The target, a helix-turn-helix transcriptional regulator from Bacillaceae: MVHYEPSSFHLIREIKRMMTEKEYYFLLRRKKKITHIEIAKHIGCSQSLISRYERGNSDMSKIKIEKYRSYIDQK

The starting binder, a nanobody (VHH): DVQLQESGGGLVQAGGSLRLSCAASGSILSLDVVGWWRQAPGKEREFVARIFRGRAVRLADSVKGRFTISIDSAENTLALQMNRLKPEDTAVYYCFALRDELYWGQGTQVTVSS

Computed backbone of the complex, before any changes:
Amino acid sequence: MVHYEPSSFHLIREIKRMMTEKEYYFLLRRKKKITHIEIAKHIGCSQSLISRYERGNSDMSKIKIEKYRSYIDQK
Amino acid sequence: DVQLQESGGGLVQAGGSLRLSCAASGSILSLDVVGWWRQAPGKEREFVARIFRGRAVRLADSVKGRFTISIDSAENTLALQMNRLKPEDTAVYYCFALRDELYWGQGTQVTVSS
């Protein structure tokens, strides 16, 4: 029998513990339904760069990563 | 909804091995995260292992070197191979999946006797 009804805050913390920051933001971006086009427009880069960054096939500058994460957090 | 069903639990002596399986109602490879949690009596749920987007494996420090997590795409199952089991591994093991929400199964009991 289930003893716990996990709250959304507890569940979010557990998800963060099992993921890297990059993995977390990928999932959060998709949950908030933020498209590659939308976020690429905000950052001033191509949507293919966002896609490759998220797949681990390319890196982005620290400034672009900060803008990417900040945009997702604030939406 | 994602439906998950665990199997393979049981009673085993310390030093032994068990293989857990988790069947999913849809394609496992379409899920963002699949993995295993466990809960021992009187303790909080504990992360064991997960696969992110069918590729990136992460295991808890307490099970590294002893447990292996894998996907069998042909059978559409997630597996947890547990070797060199210890009494402290005794717990109910839950398969979980993350897609739009976090889903988990009913759990399977693993009991490791000394």

The site was mostly helical, with a hydrophobic stretch (target Met18, Met19, Phe26 and Leu27) set among charged residues such as Glu23 and Arg30. The nanobody met it with all three CDR loops and part of its framework. All structures and binding effects described here were predicted by computation, not measured in a laboratory. Residues are numbered sequentially along each chain rather than by an antibody scheme.

The first candidate changed the binder's valine 33 to leucine, aspartate 100 to histidine and leucine 102 to tyrosine. It ranked higher and became the working design. In CDR1, the longer Leu33 reached target Met18 as well as Met19. In CDR3, His100 brushed target Arg30 and Lys31, while position 102 moved from target Leu11 to Ile15. Framework Trp37 also gained packing on target Ile15 and Met18. Fuller hydrophobic coverage may have helped, though no single substitution could be credited.

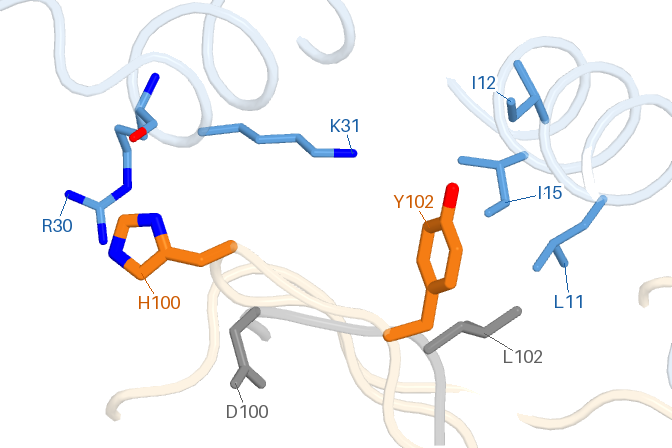
Leucine 102 to tyrosine and aspartate 100 to histidine, with old side chains in gray, new ones in orange, and target residues including Leu11, Ile15, Arg30 and Lys31 in blue. In every panel, a dashed line is a polar contact in that particular model; some don't hold up in repeat predictions, and the text doesn't count them.

Changing the binder's arginine 55 to glycine, arginine 58 to methionine and histidine 100 to glycine left predicted affinity about level, and the set was not kept. In CDR2, Met58 still lay against target Met18 but lost the arginine's hydrogen bond to its backbone. The other two positions had little contact to lose.

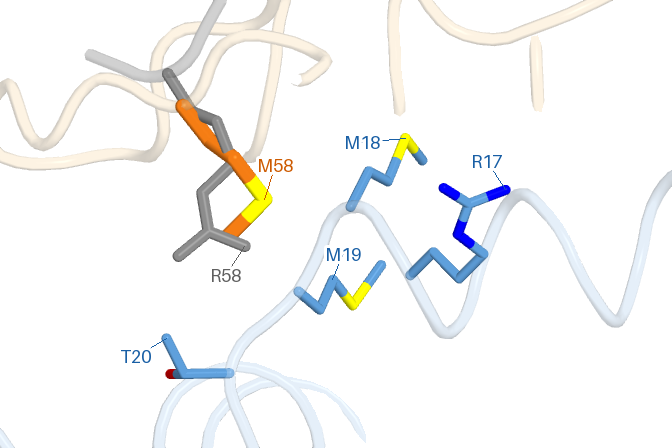
Arginine 58 to methionine, beside target Arg17, Met18, Met19 and Thr20.

A candidate pairing aspartate 32 to glutamate with arginine 58 to valine ranked lower. Glu32 in CDR1 preserved the salt bridge to target Arg30, but the short Val58 no longer reached target Met18. Since methionine had kept that packing and been tolerated, its loss was a plausible cause, although the longer acid may also have contributed.

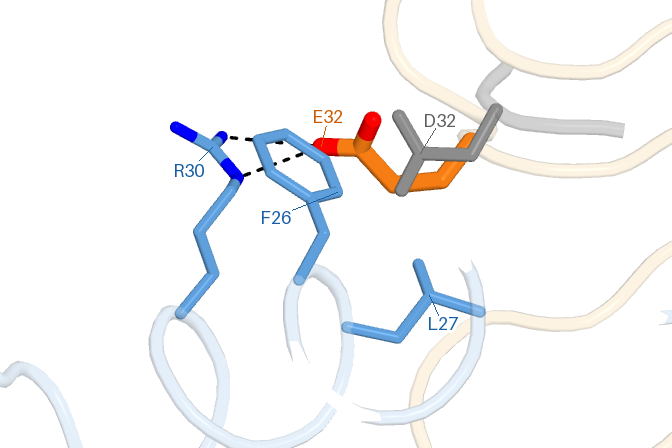
Aspartate 32 to glutamate, with target Phe26, Leu27 and Arg30.

With arginine 99 to tyrosine alone, predicted affinity rose, and the substitution was carried forward. This CDR3 arginine had held its positive charge close to target Arg30. The tyrosine made no lasting contact with the target, so the gain probably came from removing repulsion.

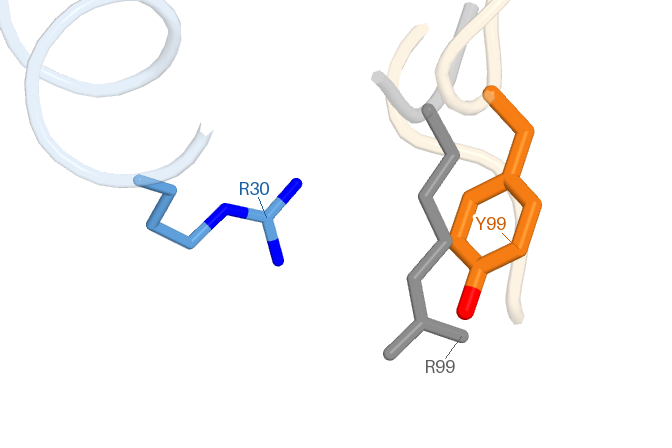
Arginine 99 to tyrosine, shown with target Arg30.

Next came arginine 53 to tyrosine in CDR2, which was predicted to bind far worse. Arg53 had also been near target Arg30, while resting on target Phe26. The tyrosine packed against both and hydrogen-bonded to Arg30. These apparently favorable contacts did not explain the loss.

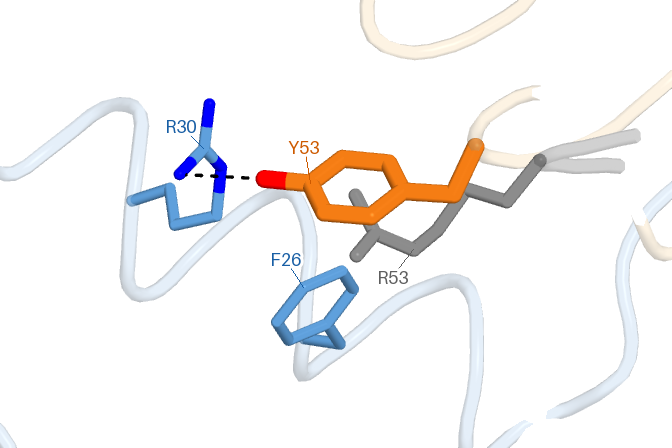
Arginine 53 to tyrosine, beside target Phe26 and Arg30.

Substituting phenylalanine 52 to asparagine and arginine 58 to asparagine sent predicted affinity sharply down, and the binder could no longer be placed reliably. Phe52 in CDR2 had covered target Glu23, Phe26 and Leu27, while Arg58 had bonded to the backbone of target Arg17 and Met18. Small polar side chains presumably supplied neither the ring's surface nor the arginine's reach.

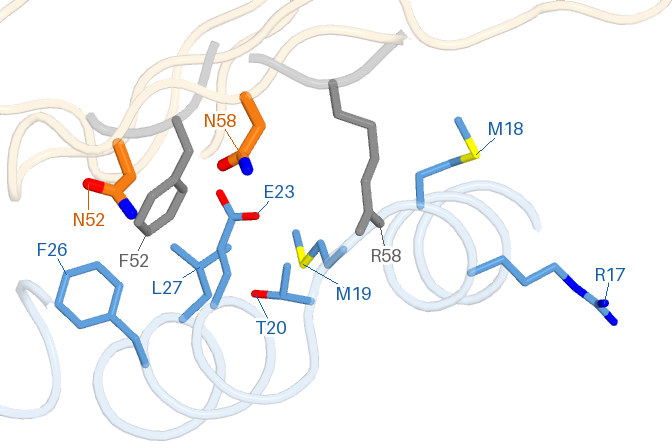
Phenylalanine 52 and arginine 58 each to asparagine, with target Arg17, Met18, Glu23, Phe26 and Leu27.

Another candidate combined the binder's arginine 53 to methionine, arginine 55 to tyrosine and tyrosine 102 to glutamate, and it ranked lower. Met53 packed against target Phe26 and Arg55, and the new tyrosine bonded to the backbone of that target arginine. Glu102, however, only grazed target Ile15, and binder Leu33 lost target Met19. A charge in place of a ring beside isoleucine was one possible cost, and giving up Arg53 was another.

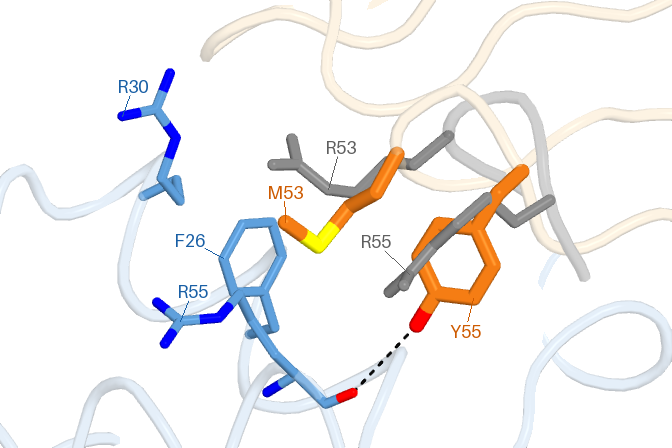
Binder arginine 53 to methionine and arginine 55 to tyrosine, with target Phe26, Arg30 and Arg55.

Arginine 50 to lysine together with phenylalanine 52 to leucine ranked far lower, leaving no trustworthy bound arrangement. In CDR2, Arg50 had formed a salt bridge with target Glu23, packed against target Met18 and bonded to its backbone. Lysine keeps the charge and leucine the hydrophobicity, so shape or hydrogen-bonding geometry seemed to matter too.

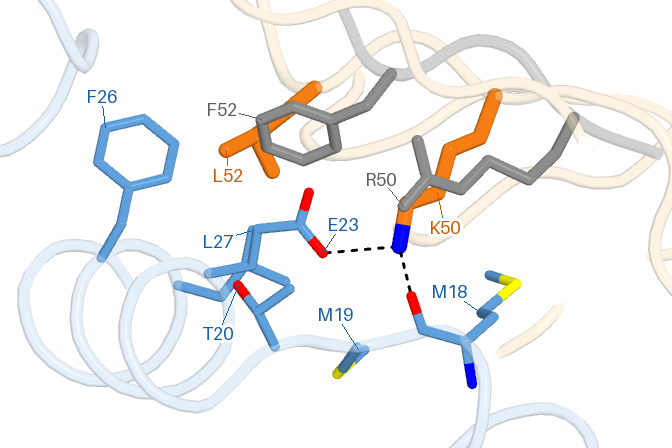
Arginine 50 to lysine and phenylalanine 52 to leucine, with target Met18, Glu23, Phe26 and Leu27.

On its own, phenylalanine 52 to leucine was predicted to bind worse. The leucine held on to target Glu23 and Leu27 but lost Phe26, and the binder shifted on the site. This suggested that contact between the two aromatic rings was valuable, and that Lys50 had added to the previous candidate's larger drop.

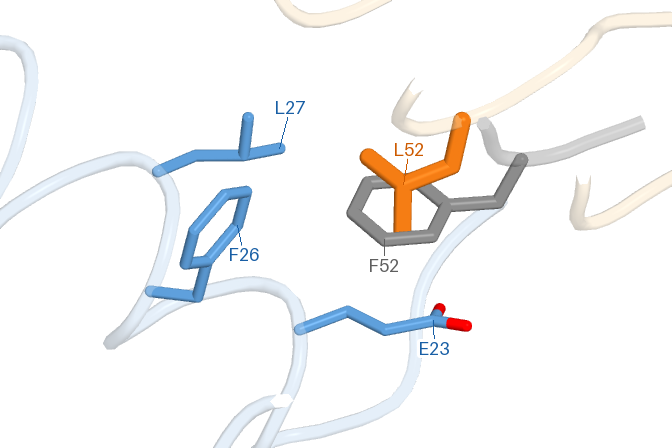
Phenylalanine 52 to leucine, beside target Glu23, Phe26 and Leu27.

Predicted affinity fell steeply with arginine 53 to glutamate. An acid might have been expected to suit nearby target Arg30, yet no dependable binding position emerged. Losing the arginine's long side chain against target Phe26 may have mattered, but tyrosine had kept that contact and also fared poorly, so the reason remained unclear.

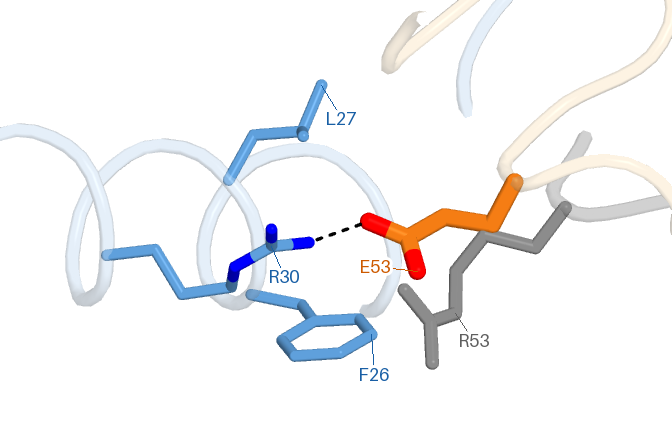
Arginine 53 to glutamate, with target Phe26, Leu27 and Arg30.

Arginine 50 to tyrosine and leucine 98 to isoleucine ranked higher as a pair, and both joined the working design. Tyr50 retained the backbone bond to target Met18, replaced the salt bridge to target Glu23 with a hydrogen bond, and spread its ring across both residues and target Met19. In CDR3, Ile98 settled against target Leu27, which the leucine had only skimmed. Binder Arg53 also gained a bond to the backbone of target Glu54, while Leu33 lost target Met19. Closer packing from either substitution could have accounted for the gain.

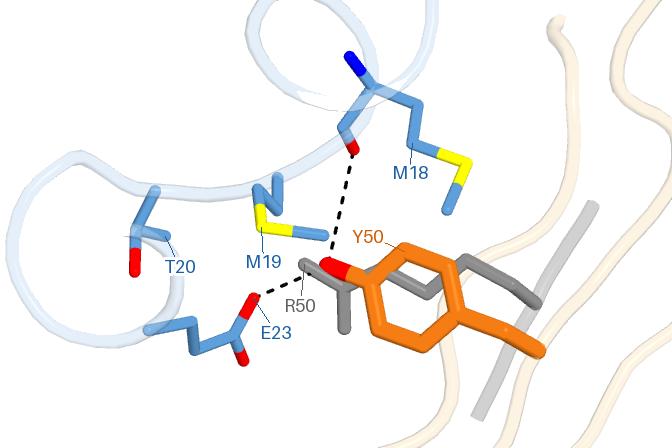
Arginine 50 to tyrosine, beside target Met18, Met19, Thr20 and Glu23.

The candidate carrying aspartate 32 to leucine and phenylalanine 96 to leucine was predicted to bind much worse. Leu32 touched the same target residues as the aspartate but could not form its salt bridge with target Arg30. In CDR3, the smaller Leu96 lost target Ile15, and binder Leu33 and Trp37 both came away from target Met18. The cost could have been electrostatic, hydrophobic or both.

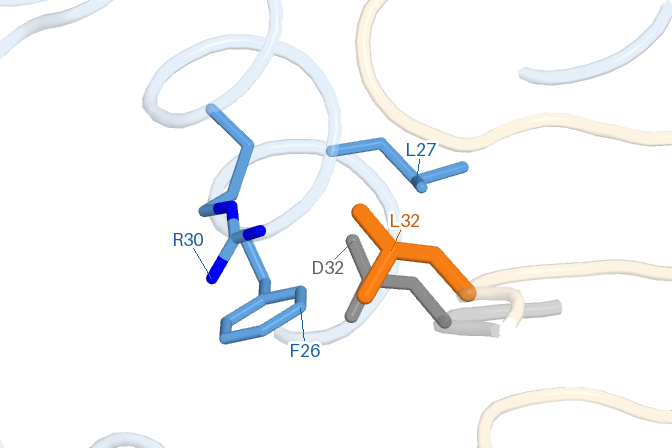
Aspartate 32 to leucine, with target Phe26, Leu27 and Arg30.

Alanine 56 to glycine made no appreciable difference to the ranking and was not adopted. This CDR2 alanine had only a glancing contact with target Glu23, so removing its methyl group apparently cost little.

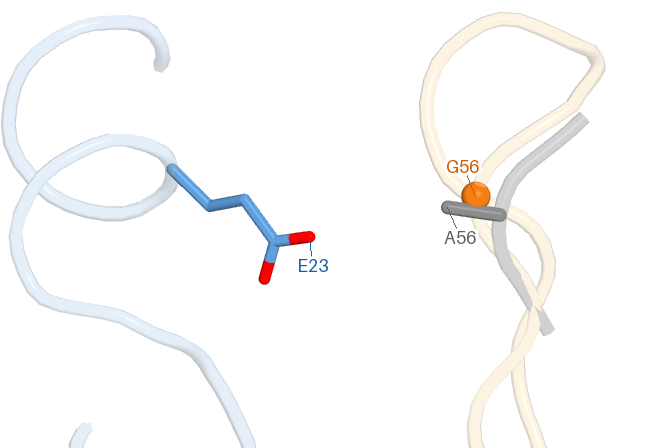
Alanine 56 to glycine, shown with target Glu23.

Combining aspartate 32 to glutamate, arginine 53 to aspartate and tyrosine 99 to leucine brought a large fall in predicted affinity. Glu32 kept the salt bridge to target Arg30 but lost target Phe26, Asp53 lacked the backbone bond to target Glu54, and Leu99 made no stable contact. The binder also moved, bringing its own Arg55 close to the target's Arg55. The result matched the earlier losses on replacing Arg53, without isolating that substitution.

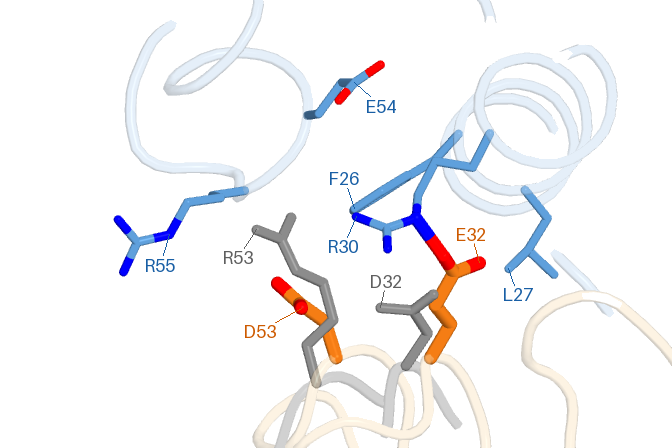
Aspartate 32 to glutamate and arginine 53 to aspartate, with target Phe26, Arg30, Glu54 and Arg55.

Leucine 33 to arginine with tyrosine 102 to aspartate ranked far lower, and no convincing complex was predicted. The original side chains had rested on target Met18 and Ile15, respectively. Burying charges against such nonpolar groups means stripping away their water with little in return, a likely source of the loss.

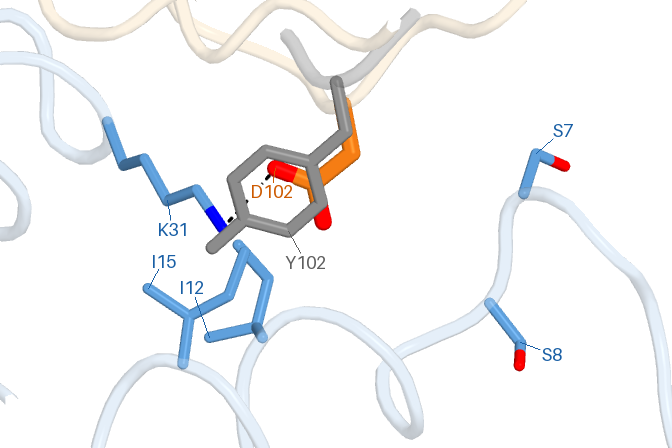
Tyrosine 102 to aspartate, with target Ser7, Ser8, Ile12, Ile15 and Lys31.

After leucine 33 to glutamine, predicted affinity was essentially unchanged, so leucine stayed. Gln33 gave up target Met18 and only brushed Met19, while framework Arg45 picked up target Leu11. The position seemed able to accept a neutral polar side chain.

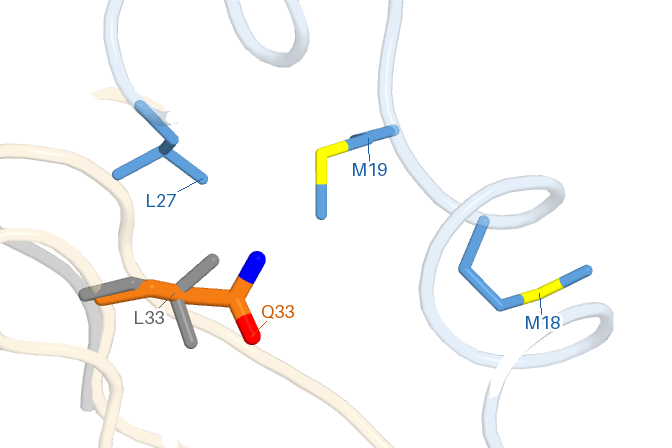
Leucine 33 to glutamine, beside target Met18, Met19 and Leu27.

Reverting histidine 100 to aspartate lowered predicted affinity. In the working design, His100 by now packed against target Arg30 and bonded to its backbone. Aspartate did neither, and neighboring binder Glu101 lost its salt bridge to target Lys31. Nearby positive charges were apparently not enough to make an acid fit.

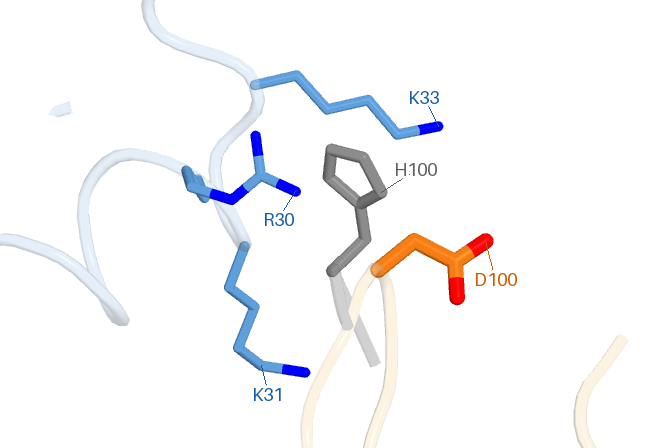
Histidine 100 to aspartate, with target Arg30, Lys31 and Lys33.

A candidate with tyrosine 50 to isoleucine and tyrosine 99 to glutamate ranked about even with the working design and did not replace it. Ile50 kept only target Met19, losing the hydrogen bonds to Met18 and Glu23, whereas Glu99 gained a salt bridge to target Arg30. The effects may have cancelled, but neither was tested alone.

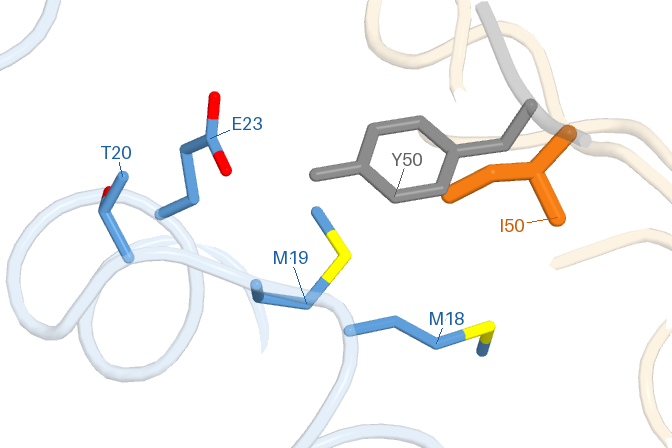
Tyrosine 50 to isoleucine, with target Met18, Met19, Thr20 and Glu23.

Leucine 33 to proline was predicted to bind far worse. Pro33 touched target Met19 and Leu27 instead of Met18, the binder changed position, and adjacent Asp32 lost its packing on target Phe26, Leu27 and Arg30. Because glutamine had given up Met18 without penalty, proline's constraint on the backbone was the likelier cause.

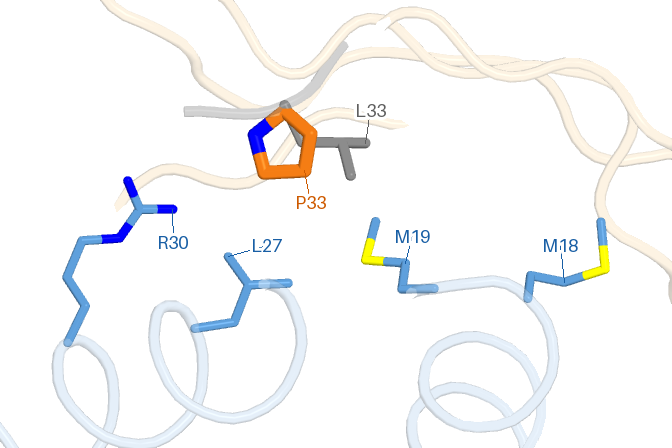
Leucine 33 to proline, beside target Met18, Met19, Leu27 and Arg30.

The best design overall carried valine 33 to leucine, arginine 50 to tyrosine, leucine 98 to isoleucine, arginine 99 to tyrosine, aspartate 100 to histidine and leucine 102 to tyrosine. It ranked far higher than the start, and its interface was predicted with moderate confidence.

Its sequence: DVQLQESGGGLVQAGGSLRLSCAASGSILSLDLVGWWRQAPGKEREFVAYIFRGRAVRLADSVKGRFTISIDSAENTLALQMNRLKPEDTAVYYCFAIYHEYYWGQGTQVTVSS

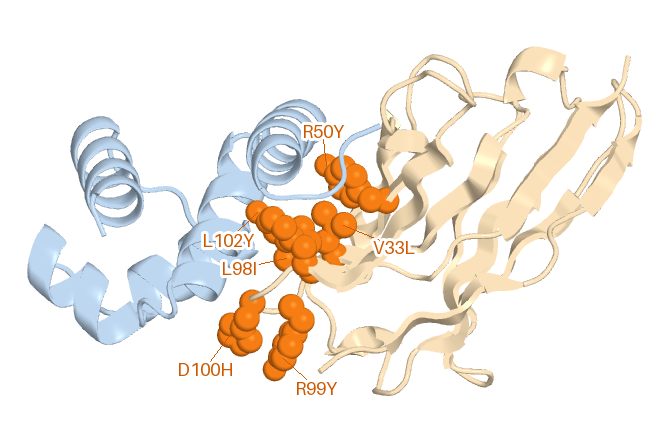
The whole final complex, with the target in pale blue, the binder in pale orange and side chains that differ from the start as orange spheres.

Against this target, the predictions favored broad aromatic and hydrophobic coverage. The clearest case was binder Phe52, whose ring reached target Phe26 where leucine did not. Binder Trp37, Phe47, Phe96 and Tyr102 covered the patch around target Ile15 and Met18. Tyr50 and Ile98 were favored as a pair, the first combining packing with hydrogen bonds to target Met18 and Glu23, the second resting on target Leu27.

Around that core, the predictions favored particular polar residues on the binder: a short acid at 32 facing target Arg30, histidine over aspartate at 100, and probably a long side chain at 58 to reach target Met18. Charge alone was a poor guide. Position 99 did better without its arginine, yet every candidate that replaced Arg53 ranked lower, even though it too sat near a positive charge. The predictions therefore argued for keeping Phe52 and Arg53, and for avoiding proline at 33, arginine at 99, aspartate at 100 and, on the weaker evidence of combined substitutions, charged side chains at 33 and 102, where the binder faced the target's hydrophobic surface.